# Side-chain substitutions in a minibinder against TRAIL

The target is tumor necrosis factor ligand superfamily member 10 (TRAIL).

Target sequence: MTQSPSAHLTIRSPAPHDPALFRFHQSCRHLLHWDVGSGFSHIHNMTMRHGKLQASQPGRYYIYSQTYFRYQQQQHSDEGPGSERQLVQCVHKKTSYASPTLLMKAVGTKCWAAEAEYGLNSLYQGGLFELKAGDEIFVTVSDPDVIDTNGDSSYFGSFRLDL

Starting binder sequence: GEMSFISTVNAIQISKDELELRVNIEFLIDGKVVGKKTVKIKVPASISFEEIDEIKNKEIDKFFEELLKEH

Modelled complex:
């Protein structure tokens, strides 16, 4: 019996900026790349290419990602938060030649721990979406440089439901 | 129908040795929020990332248990 399509991929460290990509969404413009070969990663009946996970079979897929942001404390008054203090994770779908569709968007606000060396935010999203054969899914973020790339804290995955 | 949920955790300093975790959970059907919860939990500033994830997952479980009881 053939196993259902599935993938769970941890973040690649360090990820270079991909200059070939145009803007996907103004608040989350940076495509993330994922490690296929690490011991925490697996992939079956799906293909990872250029940061995009492709479904070879149609169906209803659970699609999820967690990005774990860890950033150095910056000097800010309690009265001076700004819009640059938002962290954004977006998950997209691209069908053939169409422009990508935004599937999910999570927003977190950076917060400063006065006595800690680092601040942190964890953004997780997951949902059920229909994919056609050949559809690609991928993750973009606002701030790739502050993602914790050690261990298995940040990941991207999907599996087809066997209904 | 398309279903999704979002869970985020922010750590906010409330004293020298204490953080407040703000766990935000939203459940969506066809892009529309149908359930939403924010939980504030005081923790030691020395808390590990693994412990924060455990707290998040516990609150997600509670959220869906409560949501299912509304039927």
């Amino acid at each position: 019996m053939t196993q259902s399509p599935s993938a769970h991929l941890t973040i690649r460290s360090p990820a270079p900026h991909d200059p070939a990509l145009f803007r996907f969404h103004q608040s989350c413009r940076h495509l993330l790349h994922w490690d296929v070969g690490s011991g925490f990663s697996h992939i079956h009946n799906m293909t990872m290419r250029h940061g995009k996970l492709q479904a070879s079979q149609p169906g209803r897929y659970y699609i999820y990602s967690q990005t774990y942001f860890r950033y150095q404390q910056q000097q800010h008054s309690d009265e001076g938060p700004g819009s640059e203090r938002q962290l954004v994770q977006c998950v997209h779908k691209k069908t053939s030649y169409a422009s990508p569709t935004l599937l999910m968007k999570a927003v977190g606000t950076k917060c400063w721990a006065a006595e800690a060396e680092y601040g942190l935010n964890s953004l997780y999203q997951g949902g059920l979406f229909e994919l056609k054969a050949g559809d690609e899914i991928f993750v973009t973020v606002s701030d790739p440089d502050v993602i914790d790339t050690n261990g298995d804290s940040s990941y991207f995955g999907s599996f087809r439901l066997d209904l | 129908g398309e279903m999704s949920f979002i869970s985020t955790v922010n750590a906010i300093q409330i004293s020298k040795d204490e953080l407040e975790l703000r766990v935000n959970i939203e459940f969506l059907i066809d892009g529309k929020v149908v359930g939403k919860k924010t939980v504030k939990i005081k923790v030691p500033a020395s808390i590990s990332f693994e412990e924060i994830d455990e707290i998040k997952n516990k609150e997600i479980d509670k959220f869906f248990e409560e949501l299912l009881k509304e039927h």

All structures and effects described here are computed predictions, assessed at the binding interface, and none is measured.

## 1. V9A

Binder V9, in the first strand, forms a backbone hydrogen bond with the target's S122. There is reason to expect that V9A leaves binding about as strong as before, and the starting design remains the incumbent. Alanine keeps the bond, which suggests that the main chain matters more here than the valine side chain.

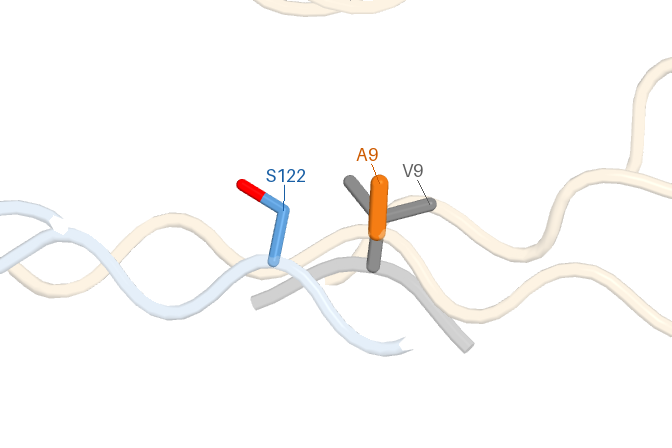
V9A beside target S122, with the old side chain in gray, the new one in orange and target residues in blue. Only one of the repeated predictions is pictured each time, with dashes for its possible hydrogen bonds; the text follows the consensus of the predictions, so the two can differ.

## 2. F5Y and Q13N

In the same strand, F5 rests against target Y124 and pairs with the backbone of G126, while Q13 grazes target A113 and E115. Our computational screen predicts that F5Y with Q13N weakens binding, so neither is kept. Y5 preserves the phenylalanine's contacts and N13 meets target A116, leaving the decline unexplained.

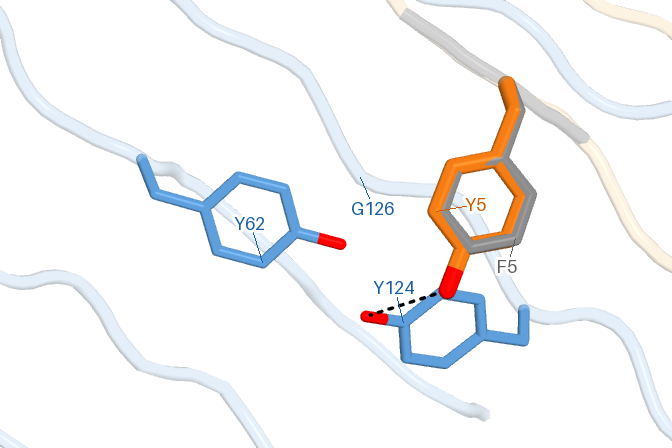
F5Y with target Y62, Y124 and G126.

## 3. Q13H and K56I

Q13 has only its light contacts with target A113 and E115, while K56, on the binder's first helix, hydrogen-bonds to target Q66. The variant carrying Q13H and K56I is a weaker predicted binder than the incumbent and is dropped. H13 reaches target A116, but I56 merely brushes Y68. Isoleucine's side chain cannot donate a hydrogen bond, and losing the link to Q66 plausibly contributes.

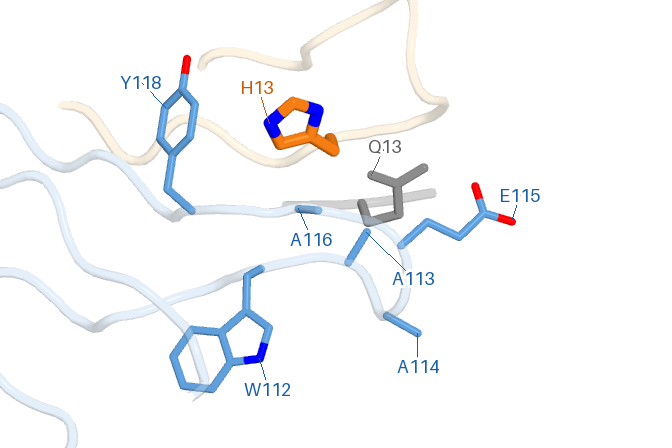
Q13H with target residues W112 through A116 and Y118.

## 4. E2Q and S7V

E2, in the binder's opening loop, lies against target F129, and S7 pairs with the backbone of target Y124. Together, E2Q and S7V are expected to strengthen binding, and this variant becomes the incumbent. Q2 keeps the F129 contact without a charge, while V7 adds side-chain packing against Y124. Valine suits both a strand and an aromatic neighbor, though either substitution could supply the gain.

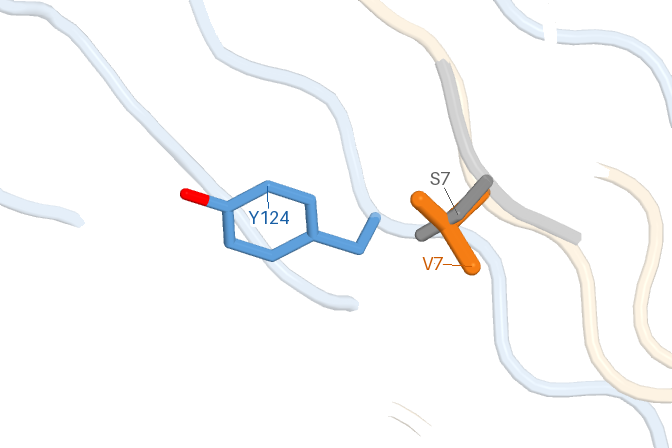
S7V beside target Y124.

## 5. F5A and V7E

F5 now contacts target Y62 and Y124, and V7 also leans on Y124. In the screen, F5A with V7E is predicted to weaken binding greatly, and both are discarded. Backbone pairing survives, but A5 loses both tyrosine contacts and E7 sets a charge against Y124. Stripping nonpolar cover from these rings is a likely cost.

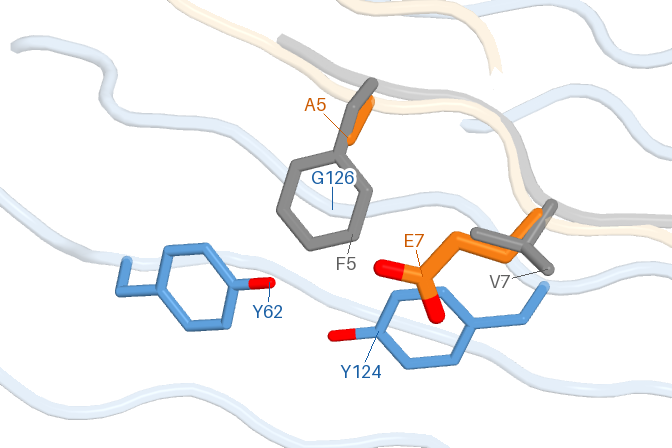
F5A and V7E with target Y62, Y124 and G126.

## 6. I6T and K56R

I6 sits against target A106, and K56 hydrogen-bonds to target Q66 and Y155. With I6T and K56R, the design is a stronger predicted binder and becomes the incumbent. T6 touches both A106 and Q125. R56 keeps the Q66 bond, gives up Y155 and lies against Y124, which V7's side chain leaves. Binder D53 also gains a hydrogen bond to target Y68. Arginine's flat, charged group may suit this mixed polar and aromatic surface, but its share cannot be separated from threonine's.

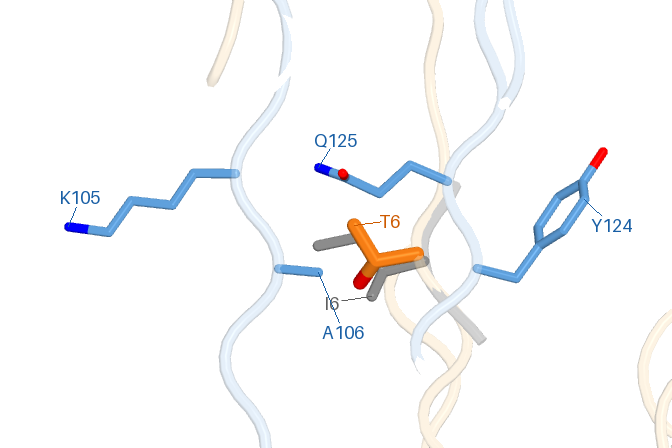
I6T with target K105, A106, Y124 and Q125.

## 7. T6S and F49I

T6 contacts target A106 and Q125. On the helix, F49 nestles among target Y68, L120, D148 and S153, with a backbone hydrogen bond to Y68. There is reason to expect weaker binding from T6S with F49I, so the incumbent stands. S6 only skims the target, and I49 retains just its packing with Y68. Both smaller side chains probably leave space unfilled.

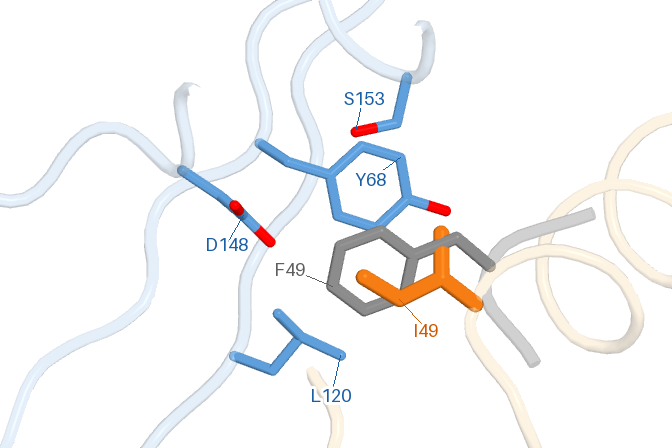
F49I with target Y68, L120, D148 and S153.

## 8. M3L

M3, at the start of the strand, pairs with the backbone of target L128. The screen predicts that M3L strengthens binding, making this variant the incumbent. L3 keeps the same bond, and the gains appear farther along: F5 meets target Q125, V7 regains Y124 and T8 reaches G108, although N10 loses a bond to target T109. Leucine may help seat the strand, an indirect effect that its own contacts do not explain.

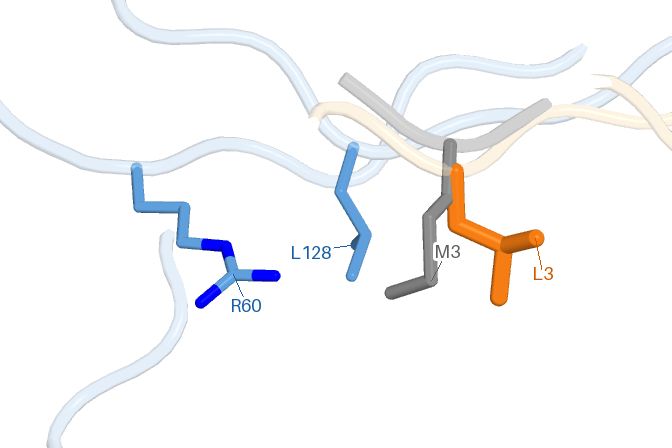
M3L with target R60 and L128.

## 9. L3Q and S4D

L3 pairs with target L128, and S4 touches target M104. The variant with L3Q and S4D is a much weaker predicted binder and is set aside. Both positions keep their contacts, yet the packing gained with M3L disappears. Glutamine may seat the strand less well, and aspartate, a poor strand former, places a charge beside nonpolar M104.

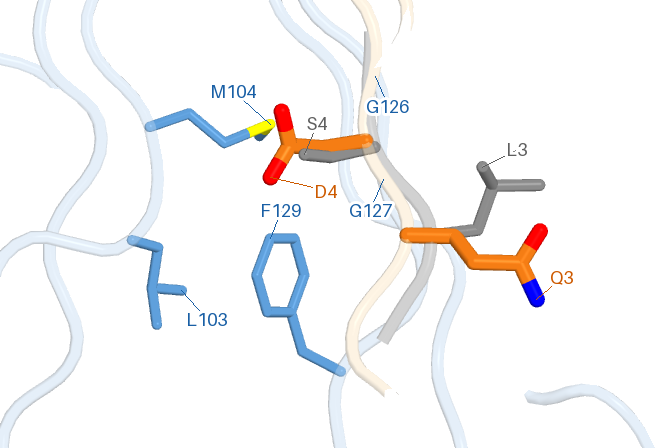
S4D and L3Q with target L103, M104, G126, G127 and F129.

## 10. F5S and D53Y

F5 spans target Y62, Y124, Q125 and G126, while the helix's D53 hydrogen-bonds to target Q66 and Y68. F5S with D53Y is expected to make binding far weaker, and neither is retained. The prediction yields no reliable bound arrangement, so new contacts cannot be assigned. Removing a central ring while enlarging a small polar residue may disturb both strand and helix.

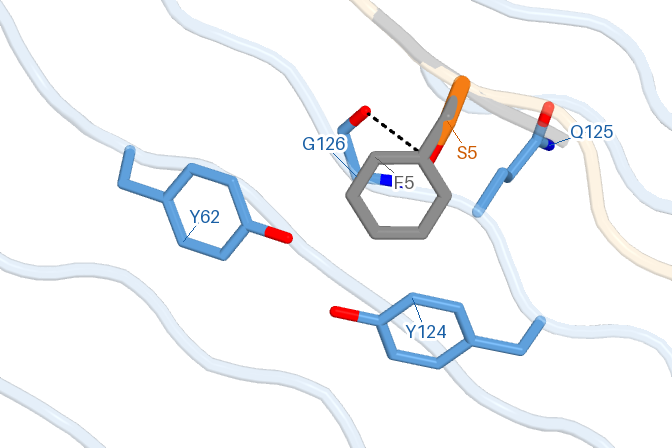
F5S with target Y62, Y124, Q125 and G126.

## 11. F5H and V9Y

F5 covers the target patch around Y62 and Y124, and V9 pairs with the backbone of target S122. Computationally, F5H with V9Y weakens binding markedly, leaving the incumbent in place. H5 hydrogen-bonds to Y62 but loses Q125, and Y9 adds packing against S122. Binder V7 and T8 lose contacts, suggesting that the new interactions come at the expense of the strand's overall fit.

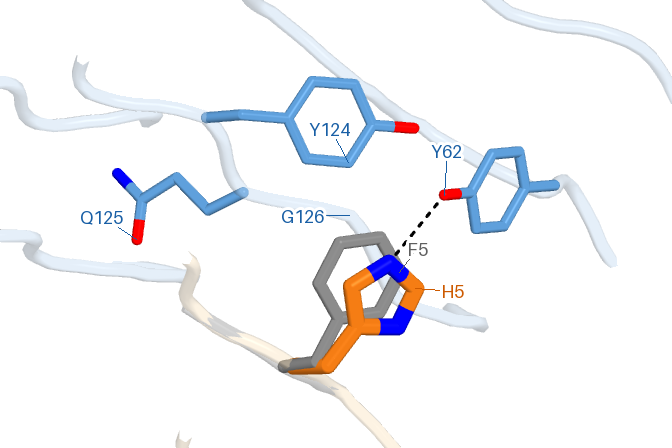
F5H with target Y62, Y124, Q125 and G126.

## 12. V7I and T8K

V7 rests on target Y124, and T8 fits against target G108 and L123. Carrying V7I and T8K, the design is a far weaker predicted binder and is not pursued. I7 keeps valine's contacts. K8 stays on L123 but trades G108 for V107, hydrogen-bonding to its backbone, while binder F5, N10 and F49 each lose an interaction. The extra bulk may shift the strand.

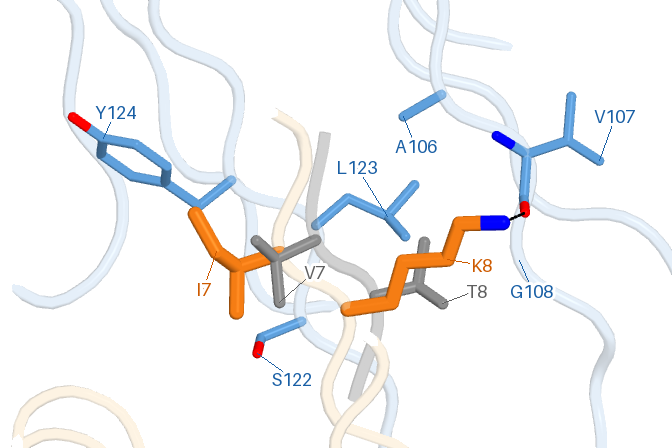
T8K and V7I with target A106, V107, G108, S122, L123 and Y124.

## 13. R56K and I60Y

The helix residues R56 and I60 both lie against target Y124, and R56 also hydrogen-bonds to target Q66. There is reason to expect much weaker binding from R56K with I60Y, so the incumbent holds. K56 keeps only the Q66 bond, and Y60 finds no lasting partner on the target. The loss of the helix's cover over Y124 is a likely cause.

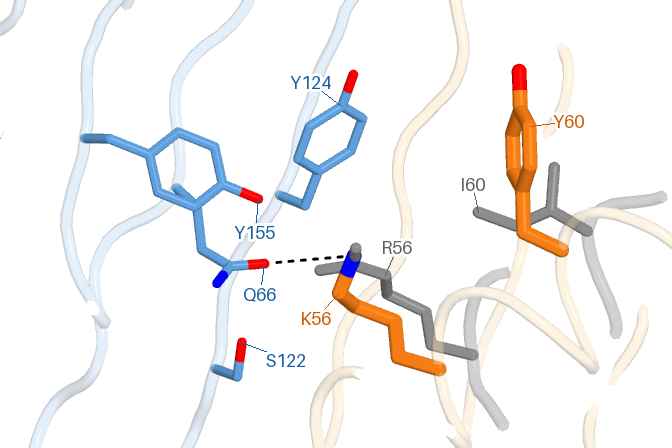
R56K and I60Y with target Q66, S122, Y124 and Y155.

## 14. F49Y and D53E

F49 occupies the site formed by target Y68, L120, D148 and S153, and D53 bridges target Q66 and Y68. The screen predicts weaker binding for F49Y with D53E, and both are dropped. Y49 gains a hydrogen bond to D148, but neither Y49 nor E53 keeps its bond to Y68. The longer side chains may hold the helix slightly out of position.

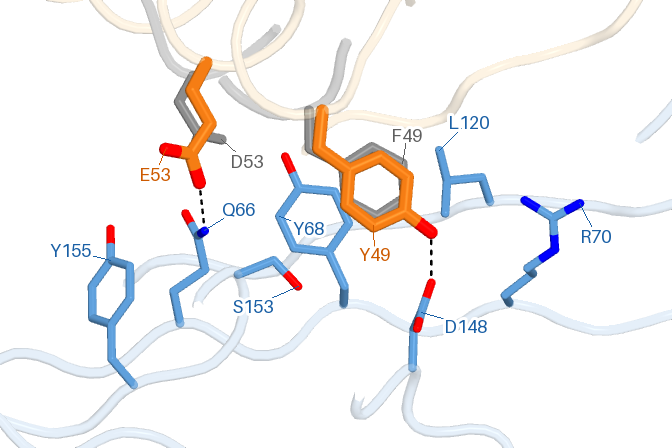
F49Y and D53E with target Q66, Y68, R70, L120, D148, S153 and Y155.

## 15. F5H and T8F

F5 lies across target Y62, Y124, Q125 and G126, while T8 touches target G108 and L123. The variant combining F5H and T8F is a weaker predicted binder and is not adopted. H5 again bonds to Y62 and loses Q125. F8 extends to target T109 and N121, but binder N10 loses its hold on C111 and L120. The larger ring may gain surface by displacing its neighbors.

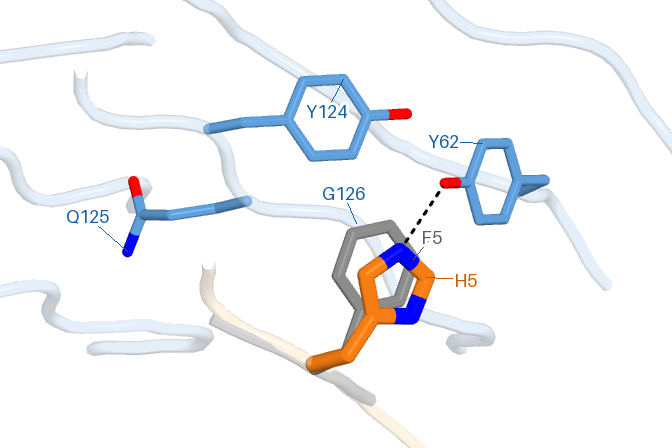
F5H beside target Y62, Y124, Q125 and G126.

## 16. F5H and F49N

F5 meets the target around Y124, and F49 meets it around Y68 and L120. F5H with F49N is expected to weaken binding, and the incumbent is unchanged. H5 loses Q125, this time without bonding to Y62. N49 hydrogen-bonds to target S153 but no longer reaches L120 or D148. Smaller, more polar residues seem to replace the phenylalanines poorly.

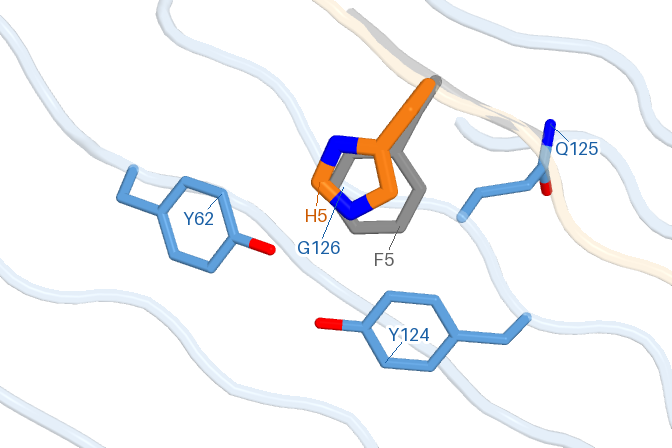
F5H among target Y62, Y124, Q125 and G126.

## 17. F49K and D53N

F49 contacts target Y68, L120, D148 and S153, and D53 bonds to target Q66 and Y68. In the screen, F49K with D53N is predicted to weaken binding sharply, so neither is kept. K49 forms a salt bridge with D148 and hydrogen bonds to S153 and the backbone of target N150, but abandons L120. N53 loses Q66. The new polar links apparently fail to repay these losses, perhaps because burying a charge is costly.

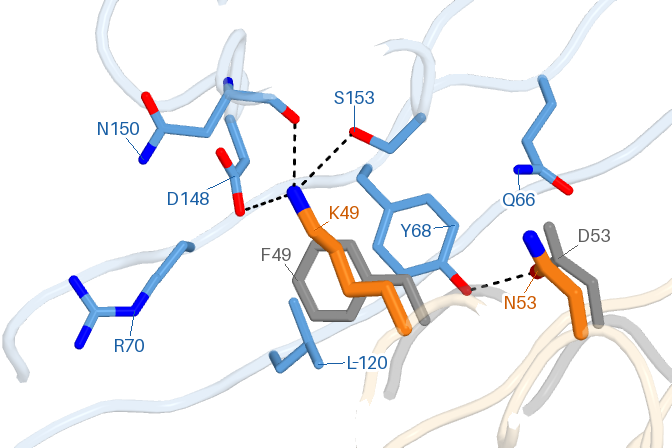
F49K and D53N with target Q66, Y68, R70, L120, D148, N150 and S153.

## 18. S4A and F49A

S4 touches target M104, and F49 fills the site beside target Y68 and L120. With S4A and F49A, the design is a much weaker predicted binder, and the variant is discarded. A4 still meets M104, whereas A49 retains only packing with Y68, and the strand loses contacts too. The space vacated by the ring is the likelier cause.

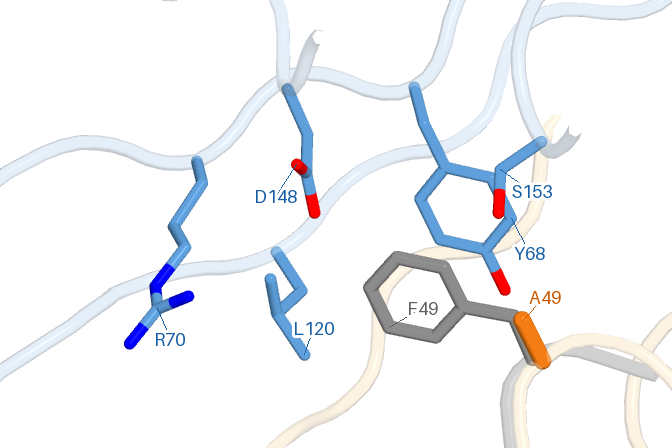
F49A with target Y68, R70, L120, D148 and S153.

## What the target favors

The best design is variant 8, carrying E2Q, M3L, I6T, S7V and K56R. It is predicted to bind far more strongly than the starting design, with a confidently modelled interface.

Final binder sequence: GQLSFTVTVNAIQISKDELELRVNIEFLIDGKVVGKKTVKIKVPASISFEEIDEIRNKEIDKFFEELLKEH

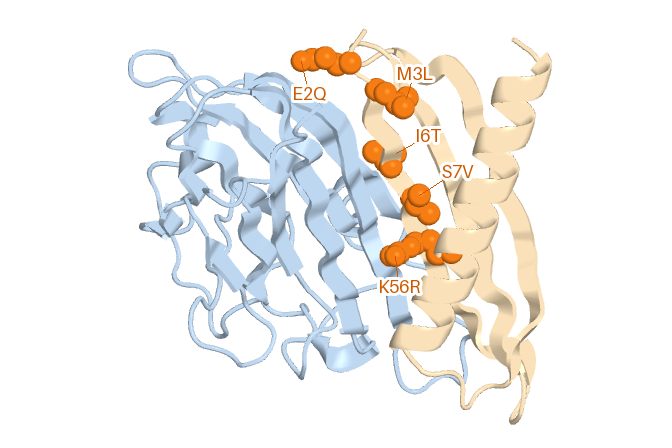
The final complex, with the target in pale blue, the binder in pale orange and side chains that differ from the start as orange spheres.

The predictions favor a binder strand that pairs, through positions 3, 5, 7, 9 and 11, with the target backbone from L128 to L120. Leucine is preferred to methionine at binder position 3, the only gain traced to a single substitution. Compact residues appear to suit the rest: serine at 4, threonine at 6 and 8, valine at 7, and valine or alanine at 9. Binder Q2 meets target F129, and N10 adds hydrogen bonds around target C111 and N121.

Phenylalanine is favored at binder position 5, against target Y62 and Y124, and at 49, against target Y68 and L120. Every variant replacing either fares worse, although each also carries another substitution. On the helix, the predictions favor aspartate at 53 to link target Q66 and Y68, with arginine at 56 and isoleucine at 60 covering Y124.

They argue against shrinking the phenylalanines or making them polar, placing charged or bulky residues along the strand, and giving up close packing for an extra hydrogen bond or salt bridge.